# Mutating a nanobody against a Rogerhendrixvirus minor tail protein

A tryptophan, its broad indole ring carried on a β-strand, marks this site on the minor tail protein of an unclassified Rogerhendrixvirus. Other tryptophans and an acidic loop share the surface. Every structure and binding effect described here is computed, and none is measured.

Target sequence: MNGAAPAAYQKLPVVVHAVQWQGDNLEVVQQFVGIMTNMDGDASTVRFEPPGAVDDEGEVIWDDGLAHLWVEANLAWLPIELGEWILKDRLGFYPCKDEMFQTTYREADL

Starting nanobody: QVQLQESGGGLVQAGGSLRLSCAASGRTFSIRTMGWFRQAPGTEREFVAAINTRRGRTYYADSVKGRFTISIDKAKNTVYLQMNSLKPEDTAVYYCAASQYPSYKGFYQYWGQGTQVTVSS

Here is the predicted structure of the unmutated complex.
Amino acid sequence: MNGAAPAAYQKLPVVVHAVQWQGDNLEVVQQFVGIMTNMDGDASTVRFEPPGAVDDEGEVIWDDGLAHLWVEANLAWLPIELGEWILKDRLGFYPCKDEMFQTTYREADL
Amino acid sequence: QVQLQESGGGLVQAGGSLRLSCAASGRTFSIRTMGWFRQAPGTEREFVAAINTRRGRTYYADSVKGRFTISIDKAKNTVYLQMNSLKPEDTAVYYCAASQYPSYKGFYQYWGQGTQVTVSS
Repeated sequence: MNGAAPAAYQKLPVVVHAVQWQGDNLEVVQQFVGIMTNMDGDASTVRFEPPGAVDDEGEVIWDDGLAHLWVEANLAWLPIELGEWILKDRLGFYPCKDEMFQTTYREADL
Repeated sequence: QVQLQESGGGLVQAGGSLRLSCAASGRTFSIRTMGWFRQAPGTEREFVAAINTRRGRTYYADSVKGRFTISIDKAKNTVYLQMNSLKPEDTAVYYCAASQYPSYKGFYQYWGQGTQVTVSS
């Protein structure tokens, strides 16, 4: 009569590396996320752009006053607010709001 | 979030002309660059032309300069590639591509399915 009933499972723990965007730690954040390669294999862009960043012709890249992160899972640039965390796992870099980070993660004993 | 649909490919004799179209739909206001790439069998995909959607500046591969013209109809969210003085070497599948990034050398996030252009000698 019954198919497989629900059962309780616990997810295996995963350690990620993270850095908080603090406005004054750009070099650290850019070092953490590194560069991305375009479709032609030509390295051309850091995965993190600060507010007010300009392109090669001096045009502001993002005009919303926010930093932006390349998120591989979304194949898109996402806005990053001051105080947001940038996390790395096996799939790449992704953002996390500070309140979510504080309730979801703790410092690992590595 | 952005879909691209190419049209206008086909068979044409060397020296002829063809106009490709790429209609964009979805969240198109976020797109800062649109362009065309091409790939012939056994080769890597190569850049053809691009346009900055806000300022209208255009960029071309050296192999097509003076023969191809990229343009945009912002009202229709459609980019065109006018290809004149076609050569057999232009034979390829042509792909429309789009990016949130304003530099034409950046990563292109959205791609069409491609349209075949065949130039007979």

Numbering is sequential along each chain, not by an antibody scheme. All mutations are in the nanobody, and each design is compared with the parent sequence, the best one so far.

## 1. R55L

R55 in CDR2 lies against target E59 and forms a salt bridge with it. The leucine variant is predicted to bind worse and is set aside. It has no reliable modelled pose, but removing a positive charge beside the acidic loop is a plausible cause.

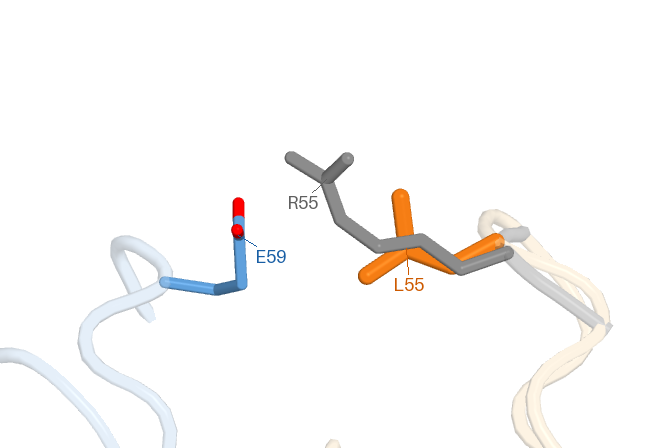
R55L near target E59, with the old side chain gray, the new one orange and target residues blue. Each close-up shows one of several predicted models, with close polar atoms joined by dashes; a bond that most other predictions lack is treated as absent in the text.

## 2. Q109E

Q109 in CDR3 rests on target W70 and hydrogen-bonds to the L75 backbone. Glutamate is predicted to strengthen binding and enters the parent sequence. It keeps W70 but loses the hydrogen bond. The nanobody shifts, so that its Q100 bonds to the L75 backbone instead of W77, and its K105 pairs backbone to backbone with target S44. The benefit may lie in this rearrangement.

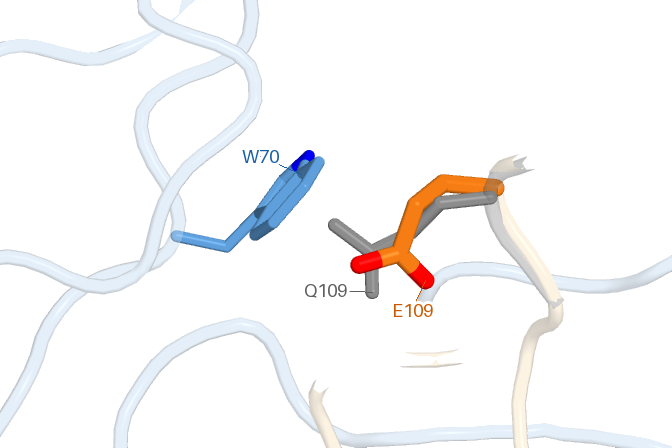
Q109E and target W70, with the old binder laid onto the new pose.

## 3. N52R and F107P

N52 in CDR2 now only grazes target D55, while F107 in CDR3 contacts M36, T37 and N38. Together the mutations give a predicted gain, and both are retained. In a shifted pose, R52 forms salt bridges with D55, D56 and E57, and P107 sits against M36 and W70. Charge pairing and a stiffer CDR3 could each contribute.

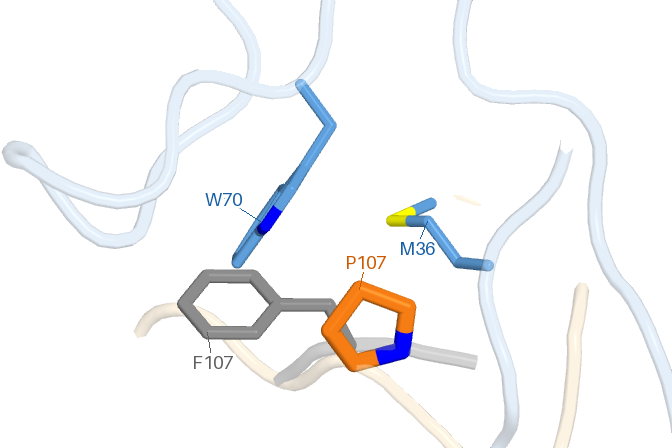
F107P by target M36 and W70, with the old binder laid onto the new pose.

## 4. Y101N

Y101 in CDR3 lies among target T45, E49, I61, W62 and W77, hydrogen-bonding to E49. Asparagine is predicted to impair binding, so tyrosine stays. N101 preserves the E49 bond but packs only against W77, suggesting that the bond cannot substitute for the ring's broad surface.

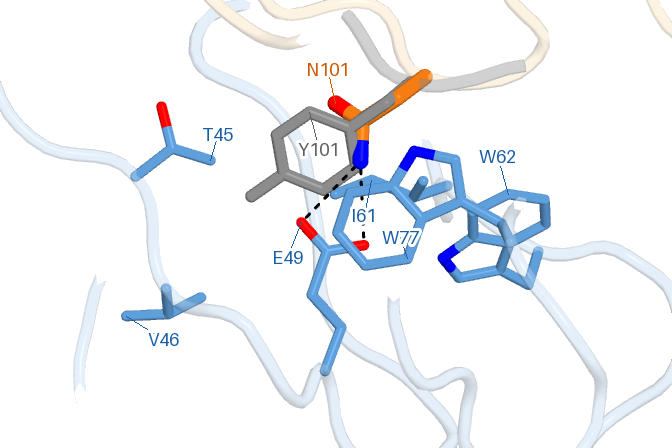
Y101N among target T45, V46, E49, I61, W62 and W77.

## 5. P107V

P107 contacts target M36 and W70. Valine is predicted to destabilize the complex greatly and is rejected. It touches the same residues, although nanobody E109 loses its packing on W77. Proline's restraint on the backbone may matter more than its nonpolar surface.

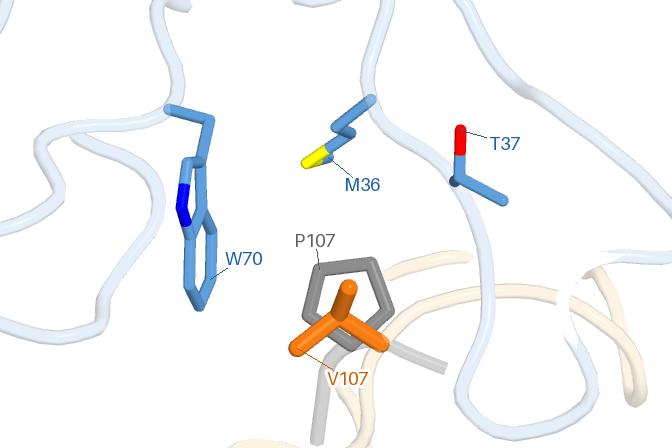
P107V beside target M36, T37 and W70.

## 6. R32Y and P107A

R32 in CDR1 hydrogen-bonds to the backbone of target I61, and P107 lies against M36 and W70. The pair brings a large predicted loss and is dropped. No dependable pose emerges, and either the missing arginine or a looser CDR3 could be responsible.

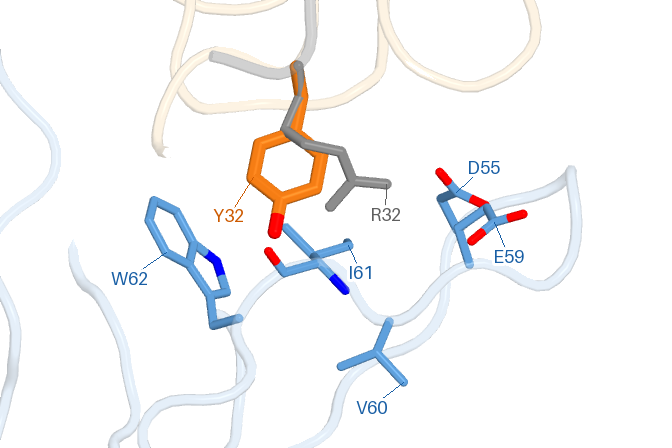
R32Y near target D55, E59, V60, I61 and W62, with the variant laid onto the earlier pose.

## 7. R57Q

R57 in CDR2 only brushes target D56 and E57. With glutamine, the design is predicted to bind far worse and is discarded. Q57 still skims E57, and the small contact changes do not explain so large an effect. Longer-range attraction to the acidic loop may be involved.

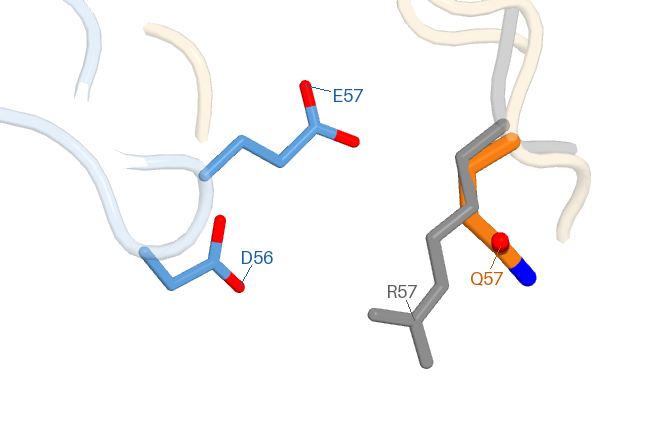
R57Q beside target D56 and E57.

## 8. R32G and R57L

R32 bonds to the target's I61 backbone, while R57 borders D56 and E57. These mutations are predicted to weaken binding sharply, and neither is kept. The pose is uncertain, but both remove positive charge facing an acidic surface.

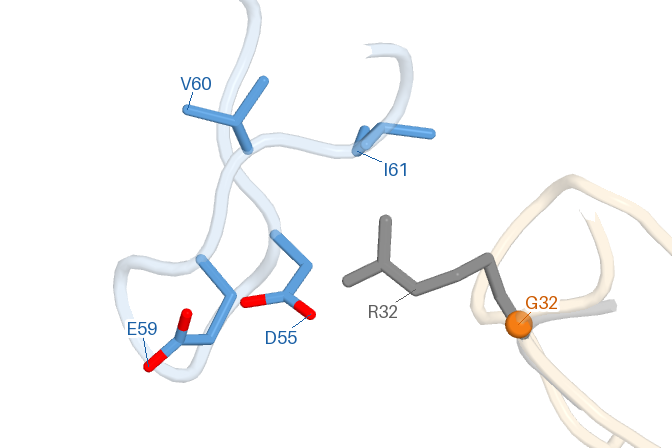
R32G near target D55, E59, V60 and I61.

## 9. Q100T

Q100 in CDR3 rests against target W62. Threonine is predicted to improve binding and joins the parent sequence. It keeps that packing and adds a hydrogen bond to W62, probably because its short side chain holds a hydroxyl at a suitable distance.

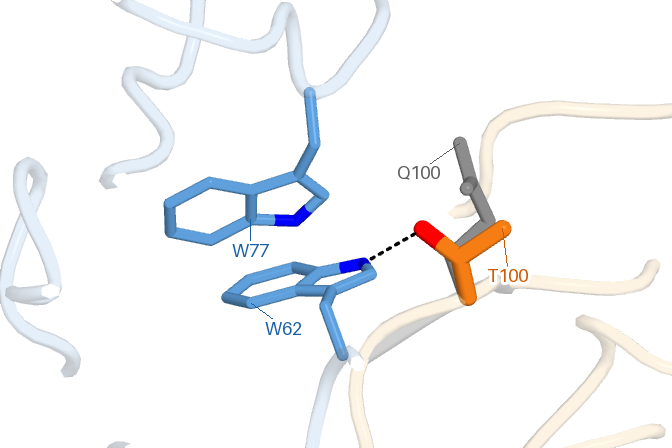
Q100T beside target W62 and W77.

## 10. R32K and S103F

R32 bonds to the target's I61 backbone, and S103 in CDR3 makes slight contact with T45. A large predicted loss follows, leaving the parent sequence unchanged. K32 retains the charge but not the bond. In a shifted pose, F103 lies against T45, E49, I61, W62 and W77, while nanobody Y101 loses its T45 packing and E49 bond. The new ring may be competing for the tyrosine's place.

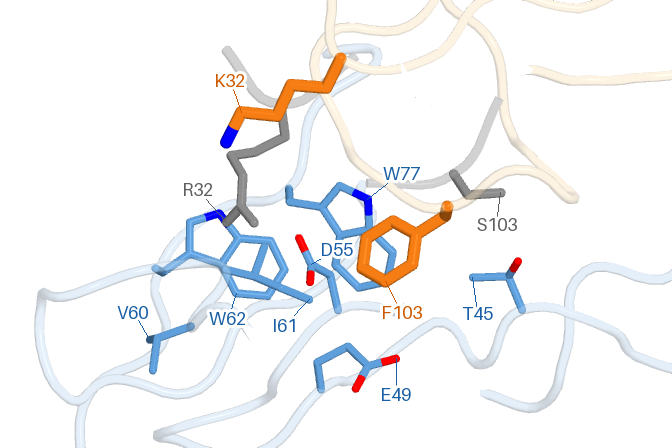
R32K and S103F with target T45, E49, D55, V60, I61, W62 and W77.

## 11. P107V

P107 still contacts target M36 and W70, now in a parent sequence carrying T100. Valine is again predicted to impair binding severely and is not adopted. This time it packs against W70 alone. The repeated result supports a role for proline in shaping CDR3.

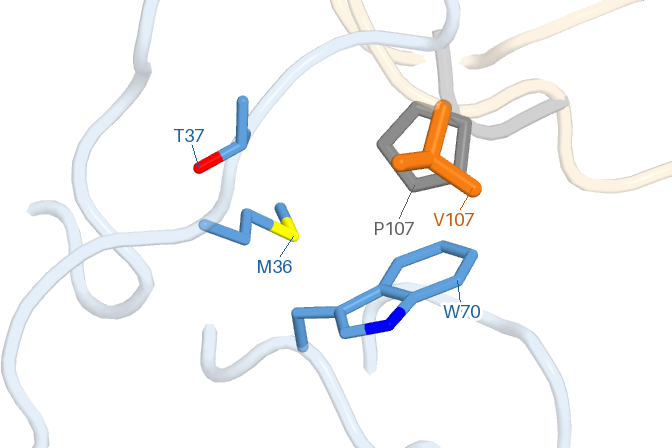
P107V near target M36, T37 and W70.

## 12. R32W and S103R

R32 bonds to the target's I61 backbone, while S103 grazes T45. This combination is predicted to bind much worse and is abandoned. It cannot be placed reliably on the target. Every replacement of R32 so far accompanies a predicted loss, but always alongside another mutation.

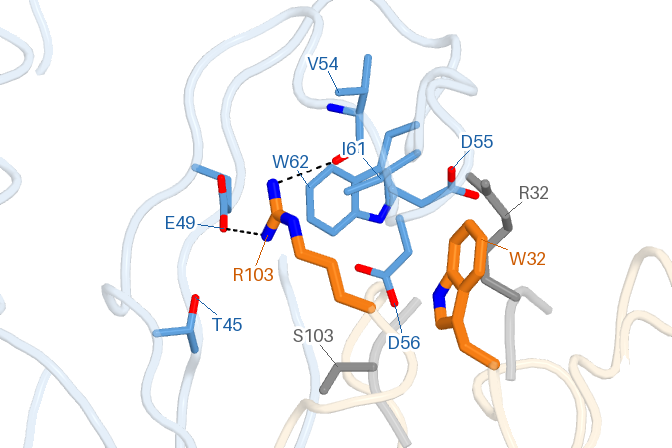
R32W and S103R near target T45, E49, V54, D55, D56, I61 and W62.

## 13. S103F and K105G

In CDR3, S103 lightly touches target T45, and K105 lies against N38 and A43. The pair is predicted to stabilize the complex and is carried forward. F103 now covers A43, S44 and T45, while G105 scarcely reaches N38. Nanobody Y101 gains a hydrogen bond to T45, and Y104 meets A43. Glycine may make room for the ring to settle away from Y101, though the contrast with design 10 could also reflect keeping R32.

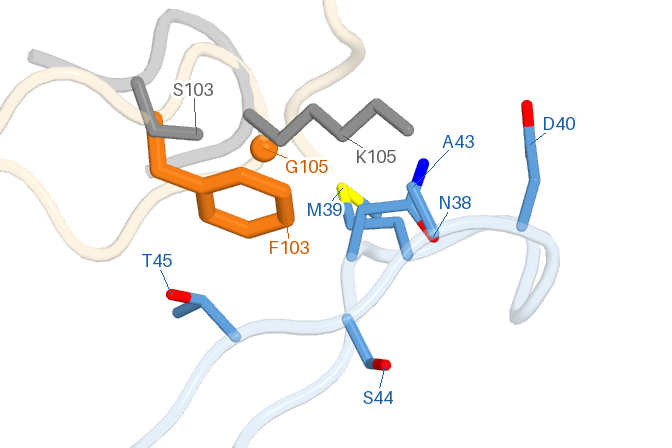
S103F and K105G with target N38, M39, D40, A43, S44 and T45.

## 14. R52Y and Y104F

R52 forms salt bridges with target D55, D56 and E57, and Y104 in CDR3 rests on A43. The mutations are predicted to weaken binding greatly, so both are rejected. The model yields no trustworthy pose. Tyrosine cannot supply the salt bridges, although the hydroxyl lost at 104 may also matter.

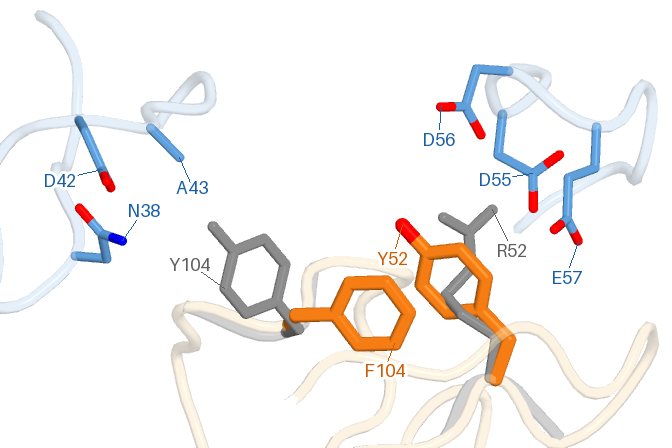
R52Y and Y104F near target N38, D42, A43, D55, D56 and E57, with the variant laid onto the earlier pose.

## 15. R52Q and E109D

R52 pairs with the target's acidic loop, while E109 now contacts W70, A76 and W77 and bonds to the W77 backbone. The result is a large predicted loss, and the parent sequence stands. With the pose unresolved, possible causes include glutamine's lack of charge and aspartate's shorter reach.

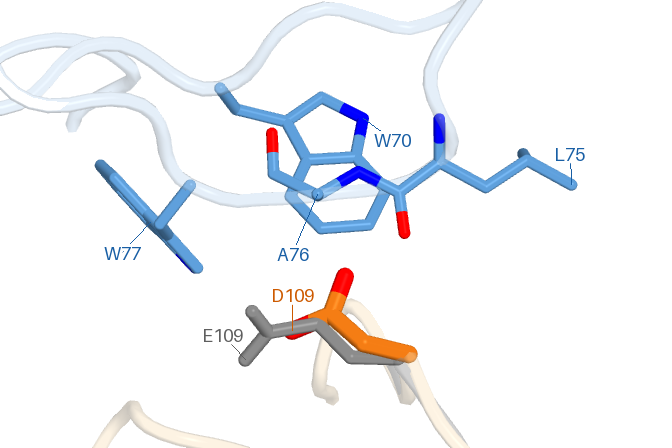
E109D near target W70, L75, A76 and W77, with the variant laid onto the earlier pose.

## 16. R55P and Y101I

R55 bonds to the target's E57 backbone and forms a salt bridge with E59. Y101 hydrogen-bonds to T45 and E49 and packs against I61, W62 and W77. This design is predicted to bind far worse and is not kept. It has no credible pose, and it removes a charge and a ring whose separate replacements were each predicted to weaken binding.

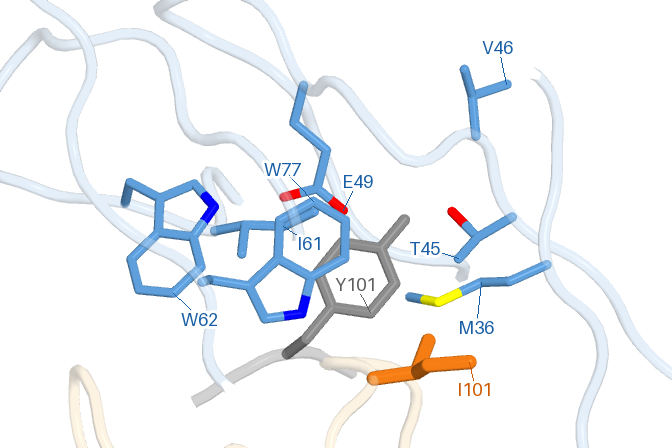
Y101I among target M36, T45, V46, E49, I61, W62 and W77.

## The best design and what the target favors

Design 13 is the best overall, carrying N52R, Q100T, S103F, K105G, F107P and Q109E. It has a confidently modelled interface and is predicted to bind far better than the starting nanobody.

Final sequence: QVQLQESGGGLVQAGGSLRLSCAASGRTFSIRTMGWFRQAPGTEREFVAAIRTRRGRTYYADSVKGRFTISIDKAKNTVYLQMNSLKPEDTAVYYCAASTYPFYGGPYEYWGQGTQVTVSS

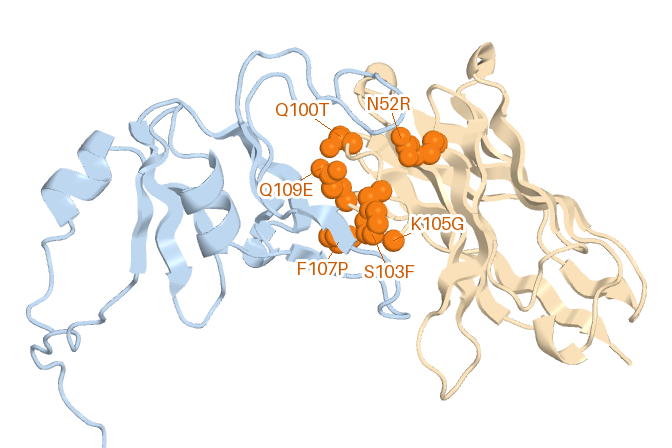
The final complex, with the target pale blue, the binder pale orange and side chains that differ from the start as orange spheres.

The predictions favor arginines facing the target's acidic loop from D55 to E59. Nanobody R52, R55 and R57 supply salt bridges, and R54 packs against E59. Nearby, R32 bonds to the backbone of target V60 and I61.

In CDR3, they favor tyrosine at 101, combining hydrogen bonds to target T45 and E49 with packing on I61, W62 and W77. Proline suits 107, against M36 and W70, and glutamate suits 109, reaching the W77 backbone. Threonine is preferred to glutamine at 100, although its W62 bond is not evident in the final model. Phenylalanine at 103, covering A43 to T45, is supported only in combination with G105 and R32.

The predictions argue against neutralizing the arginines at 52, 55 and 57, shrinking Y101 or crowding its site, and replacing P107. They also favor keeping R32, though its contribution, like that of R52, is never isolated.